# Exploring an antibody interface with a RelE/ParE family toxin

Our target was a type II toxin-antitoxin system RelE/ParE family toxin from Pseudomonadota: MKVEFHPDALAEYEDAAHYYAECQPGLEVRFIAAVEHTLQQISDAPESWRILEEDVHWHLTRVFHYAALYTIEKDYVLIIAVMH

We began with this antibody Fv, its heavy (HC) and light (LC) chains each numbered sequentially: VH: EVQLQESGPSLVKPSQTLSLTCSVTGDSFIYVYLSWIRKFPGNKLEYMGYILGGRYRYYHPSLKSRISITRDTSKNQHYLQLSSVTTEDTATYYCANGNLEYWGEGTLVTVSA VL: DIVLTQSPATLSVTPGDSVSLSCRASQSVSNYLHWYQQKSHESPRLLIKYASTLESGIPSRFSGSGSGTDFTLSINSVETEDFGMYFCQQSNSFPLTFGGGTKLEIK

Backbone model:
Amino acid sequence: MKVEFHPDALAEYEDAAHYYAECQPGLEVRFIAAVEHTLQQISDAPESWRILEEDVHWHLTRVFHYAALYTIEKDYVLIIAVMH
Amino acid sequence: EVQLQESGPSLVKPSQTLSLTCSVTGDSFIYVYLSWIRKFPGNKLEYMGYILGGRYRYYHPSLKSRISITRDTSKNQHYLQLSSVTTEDTATYYCANGNLEYWGEGTLVTVSA
Amino acid sequence: DIVLTQSPATLSVTPGDSVSLSCRASQSVSNYLHWYQQKSHESPRLLIKYASTLESGIPSRFSGSGSGTDFTLSINSVETEDFGMYFCQQSNSFPLTFGGGTKLEIK
């Protein structure tokens, strides 16, 4: 299923990647890989993951304790937050 | 399914700027994180850099003074610019998603007087 | 930069042979080592990710092993479609780097 980002979620993702790059050179590589893995799981099975509210789902990244929060739309999944 | 396609001029003169476009179709999360790679004659691959979202970029240190990677989300396109090219920049240029799982077809750019 | 050294540079075999390709890193890359195939006039194709995980759609005759600095790609019973270039690539740290490649060719 197609995945789209809300602008605020994209900014959160960018900020997190930058944070990890400043913590340790190369750490952002692993963070981005963890997020991409989570997005792939959401894309593959959008209805399979935990519901926070009626139409809002979330899925946790491995290791980094960030969650992708999303809604399921008609033709796509909308990522509405990438948060700790 | 994800498809990436590079486009741009196949011939560029020394000292000019090489400009390429990557058009992306399919899952939108790959539009967020995209890399450029080039393959020199002799089968040497070089990672050039990436863009994440609208504003976070990484550039290979050897290219940092000459490279720009940008995107236009309204067109699902990413752009590579490499300034002040020499014949040593002759290569096949690829765009790929950030984990380098999906690659474009590549486009050969020759730098020649 | 992490240097990846692939050996041999060229490997000549007959279809049906089993082969191993080597990739050595100049410093540890943990399991962040990936293998690609590139045939003439084609893009690189991901075969193995994270040293040993077979990419979806890749034939099971391909396998990967190793960690740290020494990695191996194995092809059990080479088929005619397997001839081409093979590259290792590390994602432990930036810049991402590739090996110089091994050419697998028909004997």

Every structure and change in binding described here was predicted, not measured.

## 1. HC S28G

With HC S28G, the binder was likely on par with the baseline, our starting antibody, in predicted affinity. Ser28, in CDR-H1, had hydrogen-bonded to the backbone of target Val3 and Glu4, whereas glycine only grazed target Met1 and Ser43. Those hydrogen bonds apparently added little, and the baseline stood.

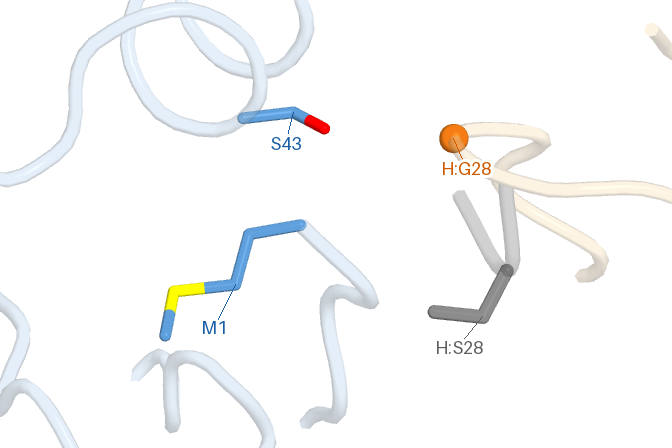
HC S28G near target Met1 and Ser43, with the old binder laid onto the new pose, the old side chain gray, the new orange and target residues blue. In every panel, a dashed line is a polar contact in that particular model; the text follows the consensus of the predictions, so the two can differ.

## 2. HC Y50A + HC Y56R + LC Y32R

HC Y50A + HC Y56R + LC Y32R made predicted binding weaker. Consider what those tyrosines had covered on the target: HC Tyr50 lay against Ile32, HC Tyr56 against Ala17 and His18, and LC Tyr32 against Arg30. The variant could not be placed reliably. Lost aromatic packing was a plausible cause, but we could not single out any substitution, and none was kept.

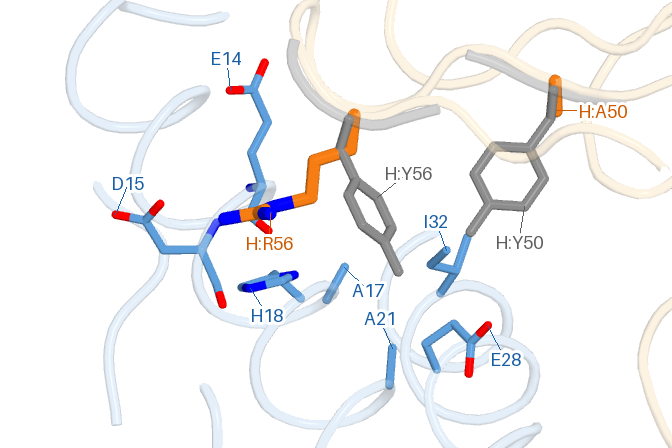
HC Y56R + HC Y50A laid onto the earlier pose, with target residues including Ala17, His18 and Ile32.

## 3. HC Y33W

For HC Y33W, the computation gave essentially unaltered binding. Tryptophan preserved this CDR-H1 position's packing against target Ile32 and Glu36 and also reached Val29. Elsewhere, HC Tyr50 gained a hydrogen bond to target Glu28, while HC Leu52 and Arg55 lost contact with target Glu14. Gains and losses may have cancelled, and tyrosine stayed.

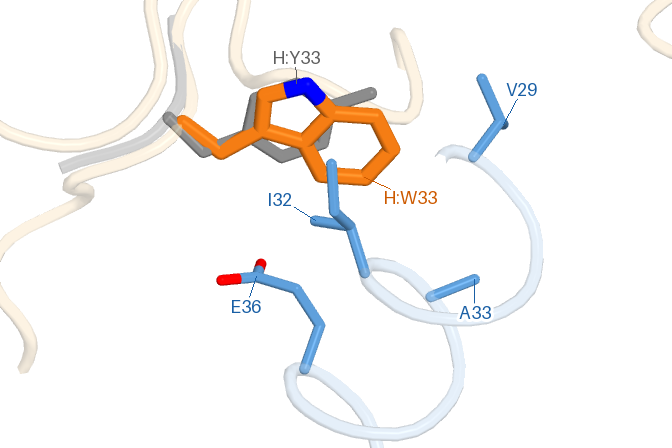
HC Y33W with target Val29, Ile32, Ala33 and Glu36.

## 4. HC L52I

In the HC L52I variant, the modelled hold on the target was weaker than in the baseline. Leu52, in CDR-H2, had nestled among target Tyr13, Glu14 and Ile32. Isoleucine, the same size but branched nearer the backbone, perhaps fitted poorly, though no dependable pose emerged to show this. Leucine remained.

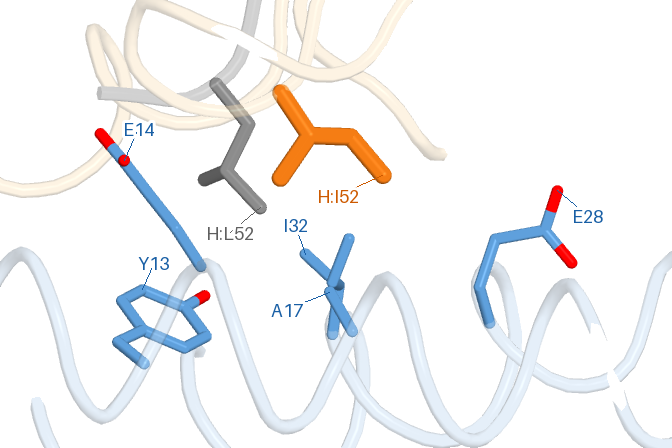
HC L52I with target residues including Tyr13, Glu14 and Ile32.

## 5. HC G53V

With HC G53V, the prediction was a binder likely looser than the baseline. Gly53 of CDR-H2 had skimmed target Leu10 and Glu14. Valine pressed against Leu10, and HC Tyr50 gained a hydrogen bond to target Glu28, but other HC residues lost packing against target Tyr13, Ala17 and Glu36. The added bulk may have disturbed its neighbours, and glycine was retained.

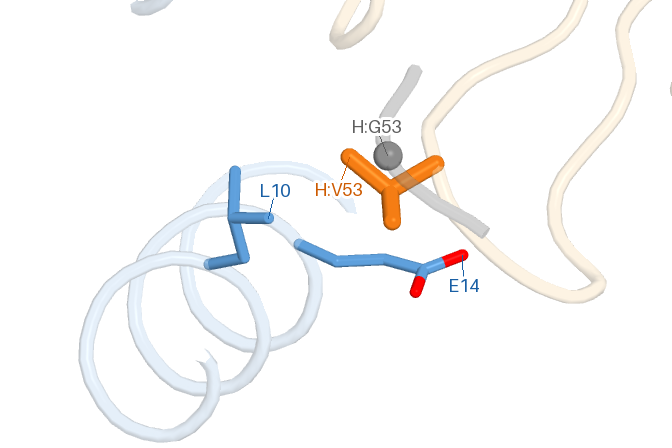
HC G53V with target Leu10 and Glu14.

## 6. HC G54H

HC G54H made no appreciable difference to predicted binding. This CDR-H2 position hydrogen-bonded to target Glu14 through its backbone, both as glycine and as histidine. The ring found no partner, and although LC Asn92 added a backbone hydrogen bond to target Arg30, the baseline stayed put.

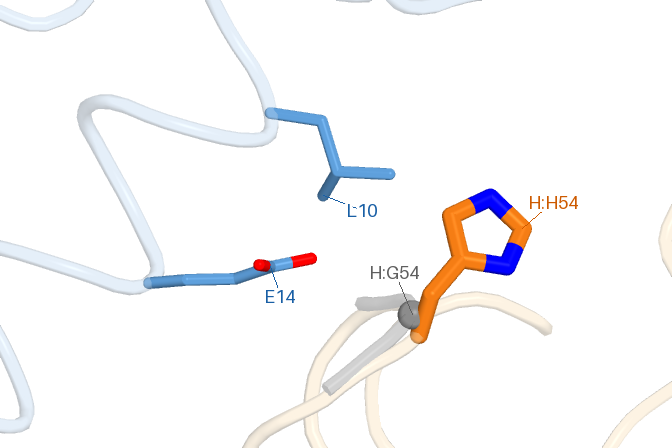
HC G54H with target Leu10 and Glu14.

## 7. HC G54A

Computed binding for HC G54A was about unaltered. Again the backbone bond to target Glu14 survived, and again LC Asn92 gained one to target Arg30. Taken together, the alanine and histidine designs suggested that HC position 54 worked mainly through its backbone. Glycine was kept.

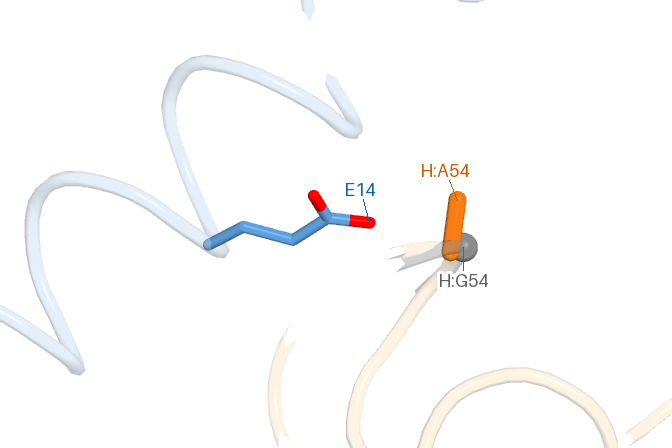
HC G54A with target Glu14.

## 8. HC S28L

In the HC S28L variant, binding was expected to be about as strong as in the baseline. Leucine gave up serine's hydrogen bonds to target Val3 and Glu4 and merely brushed Val3. As with glycine, the loss seemed to cost little, but nothing was gained either, so serine stayed.

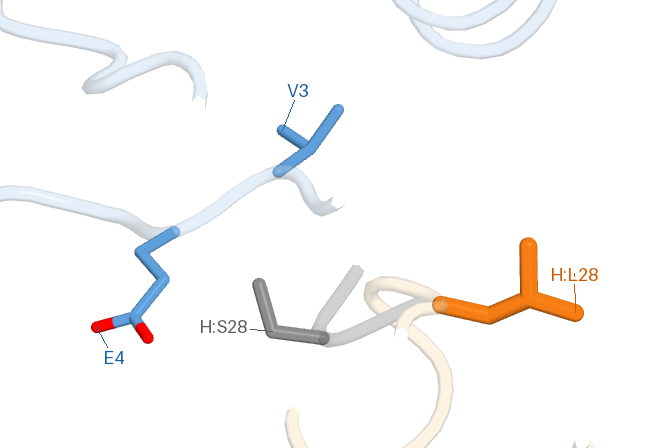
HC S28L with target Val3 and Glu4.

## 9. LC N92Y

With LC N92Y, the modelled binder was likely tighter than the baseline. Asn92, in CDR-L3, had hydrogen-bonded to target Arg30. Tyrosine bonded to that arginine through its own backbone and also packed against it. An aromatic ring offered a broad surface for arginine's long chain and flat, charged tip, which probably explained the gain. This design became the baseline.

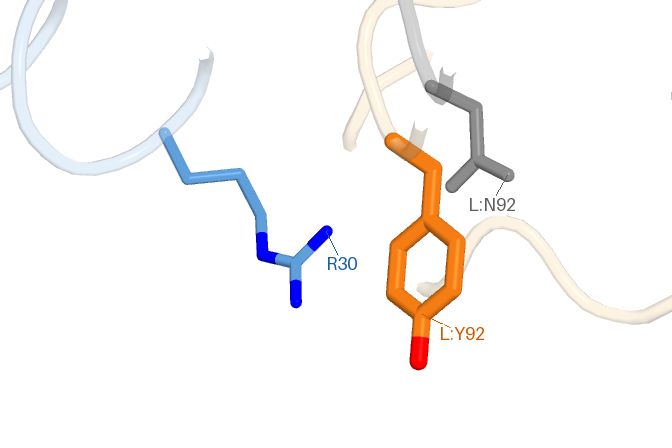
LC N92Y with target Arg30.

## 10. HC F29N + HC Y50F + HC N99L

HC F29N + HC Y50F + HC N99L made predicted binding stronger. In CDR-H1, Phe29 had rested on target Val3, Leu39 and Gln40, and asparagine kept only Val3. In CDR-H2, Phe50 touched target Ile32 more lightly than tyrosine had. In CDR-H3, however, Leu99 settled against target Ala33 and Glu36, which asparagine had scarcely reached, while LC Tyr50 gained packing and a hydrogen bond with target His37.

Better coverage of that target helix was an attractive explanation, but the substitutions arrived together, so none could claim the credit. All three entered the baseline.

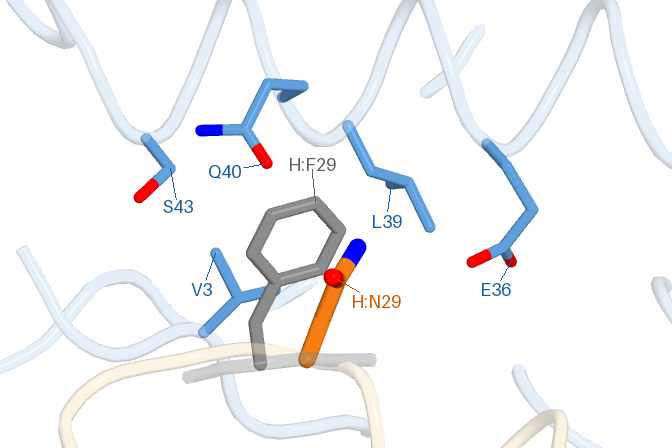
HC F29N with target Val3, Glu36, Leu39, Gln40 and Ser43.

## 11. HC D27L + HC R55Y + LC S93H

For HC D27L + HC R55Y + LC S93H, the computation gave weaker binding. HC position 27 only grazed target Lys2, before and after. HC Arg55 exchanged its packing on target Glu14 and salt bridges with Glu14 and Asp15 for a hydrogen bond from tyrosine's backbone to Glu14. LC His93 bonded to the backbone of target Pro25, where serine had made only glancing contacts nearby. Lost charge pairing may have mattered, but the cause was not isolated, and the set was dropped.

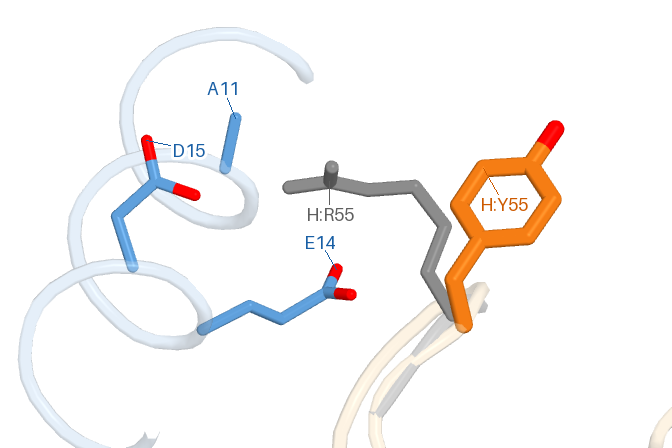
HC R55Y with target Ala11, Glu14 and Asp15.

## 12. HC F50I

In the HC F50I variant, the predicted association was weaker than in the baseline. Phenylalanine's light touch on target Ile32 gave way to no consistent contact, and LC Tyr50 lost its hold on target His37. The ring at HC position 50 may therefore have supported the wider interface, and it stayed.

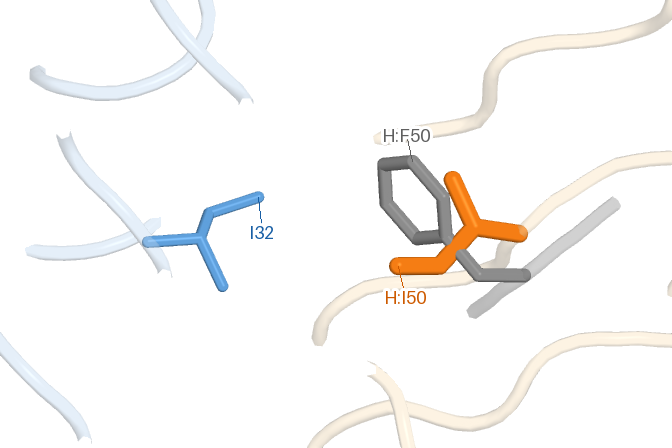
HC F50I with target Ile32.

## 13. HC R55T

HC R55T left predicted binding much the same. The salt bridges to target Glu14 and Asp15 disappeared, but threonine hydrogen-bonded to Glu14 through both backbone and side chain. So a positive charge seemed dispensable here, and its loss alone was an unlikely explanation for design 11. The baseline retained arginine.

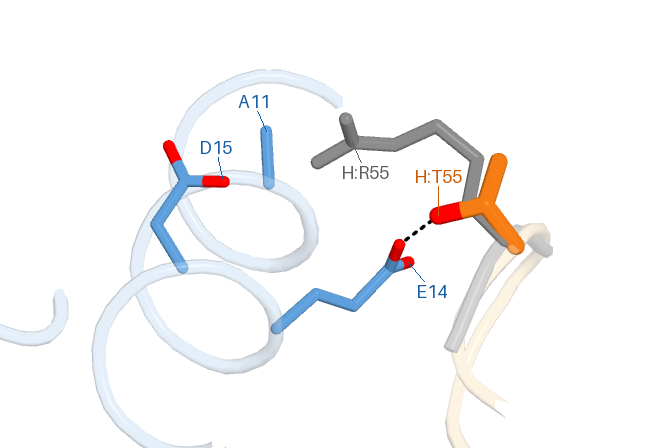
HC R55T with target Ala11, Glu14 and Asp15.

## 14. HC Y33D + HC L52Y + LC F94L

With HC Y33D + HC L52Y + LC F94L, the prediction was a binder likely far looser than the baseline. HC Asp33 kept contact with target Ile32 and hydrogen-bonded to Tyr13, but put a negative charge beside Glu36, where tyrosine had packed. HC Tyr52 left target Tyr13 and Glu14 for Ala17, His18 and Glu28, still touching Ile32. LC Leu94 added target Gly26 to the existing Glu28 and Val29 contacts.

The whole pose moved, and HC Val32 came away from target Phe5. Charge repulsion and crowding were both reasonable suspects, and all three substitutions were discarded.

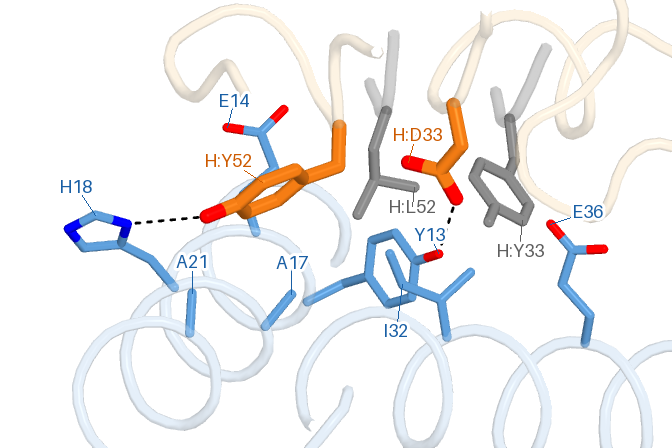
HC L52Y + HC Y33D with target residues including Tyr13, His18, Ile32 and Glu36.

## 15. HC Y58N

HC Y58N made predicted binding stronger. Tyr58, in CDR-H2, had found no lasting partner, whereas the shorter asparagine hydrogen-bonded to target Glu28. HC Tyr56 also bonded to and packed against that glutamate as LC Phe94 released it, and HC Asn29 gained a hydrogen bond to the backbone of target Val3. Better-placed donors around the acidic side chain probably helped, and the substitution was kept.

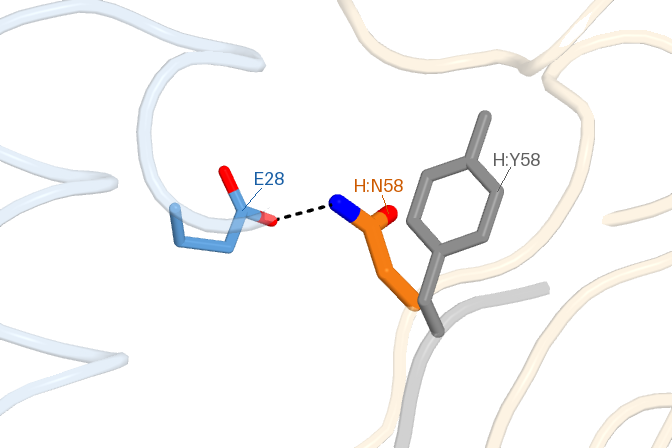
HC Y58N with target Glu28.

## Where we arrived

The best design carried HC F29N + HC Y50F + HC Y58N + HC N99L + LC N92Y: VH: EVQLQESGPSLVKPSQTLSLTCSVTGDSNIYVYLSWIRKFPGNKLEYMGFILGGRYRNYHPSLKSRISITRDTSKNQHYLQLSSVTTEDTATYYCANGLLEYWGEGTLVTVSA VL: DIVLTQSPATLSVTPGDSVSLSCRASQSVSNYLHWYQQKSHESPRLLIKYASTLESGIPSRFSGSGSGTDFTLSINSVETEDFGMYFCQQSYSFPLTFGGGTKLEIK

It was predicted to bind far better than the starting antibody, with moderate confidence in the modelled interface.

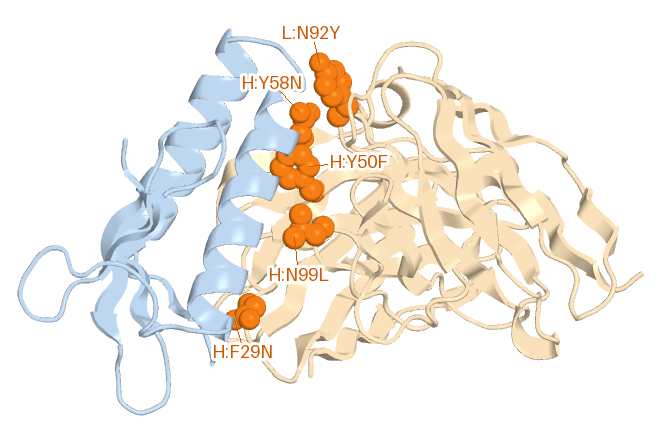
The final complex, with the target pale blue, the binder pale orange and side chains that differ from the start as orange spheres.

## What did this target want?

The predictions favored aromatic and aliphatic packing along the target's helices. That meant leucine at HC 52 against target Tyr13, Glu14 and Ile32, aromatic rings at HC 33 and 50 beside target Ile32, and tyrosine at LC 92, joining LC Tyr32 at target Arg30. HC Leu99 and LC Tyr50 covered target Ala33, Glu36 and His37, although that leucine was never tested alone. At target Glu28, the favored partners were hydrogen-bond donors, HC Asn58 and Tyr56.

HC positions 28 and 54 tolerated the substitutions tried, and HC 55 accepted threonine, all without predicted gain. The predictions argued against valine in place of HC Gly53 and against isoleucine at HC 50 or 52. More tentatively, because the evidence came from combined substitutions, they favored keeping the interface tyrosines and avoiding an acidic side chain beside target Glu36.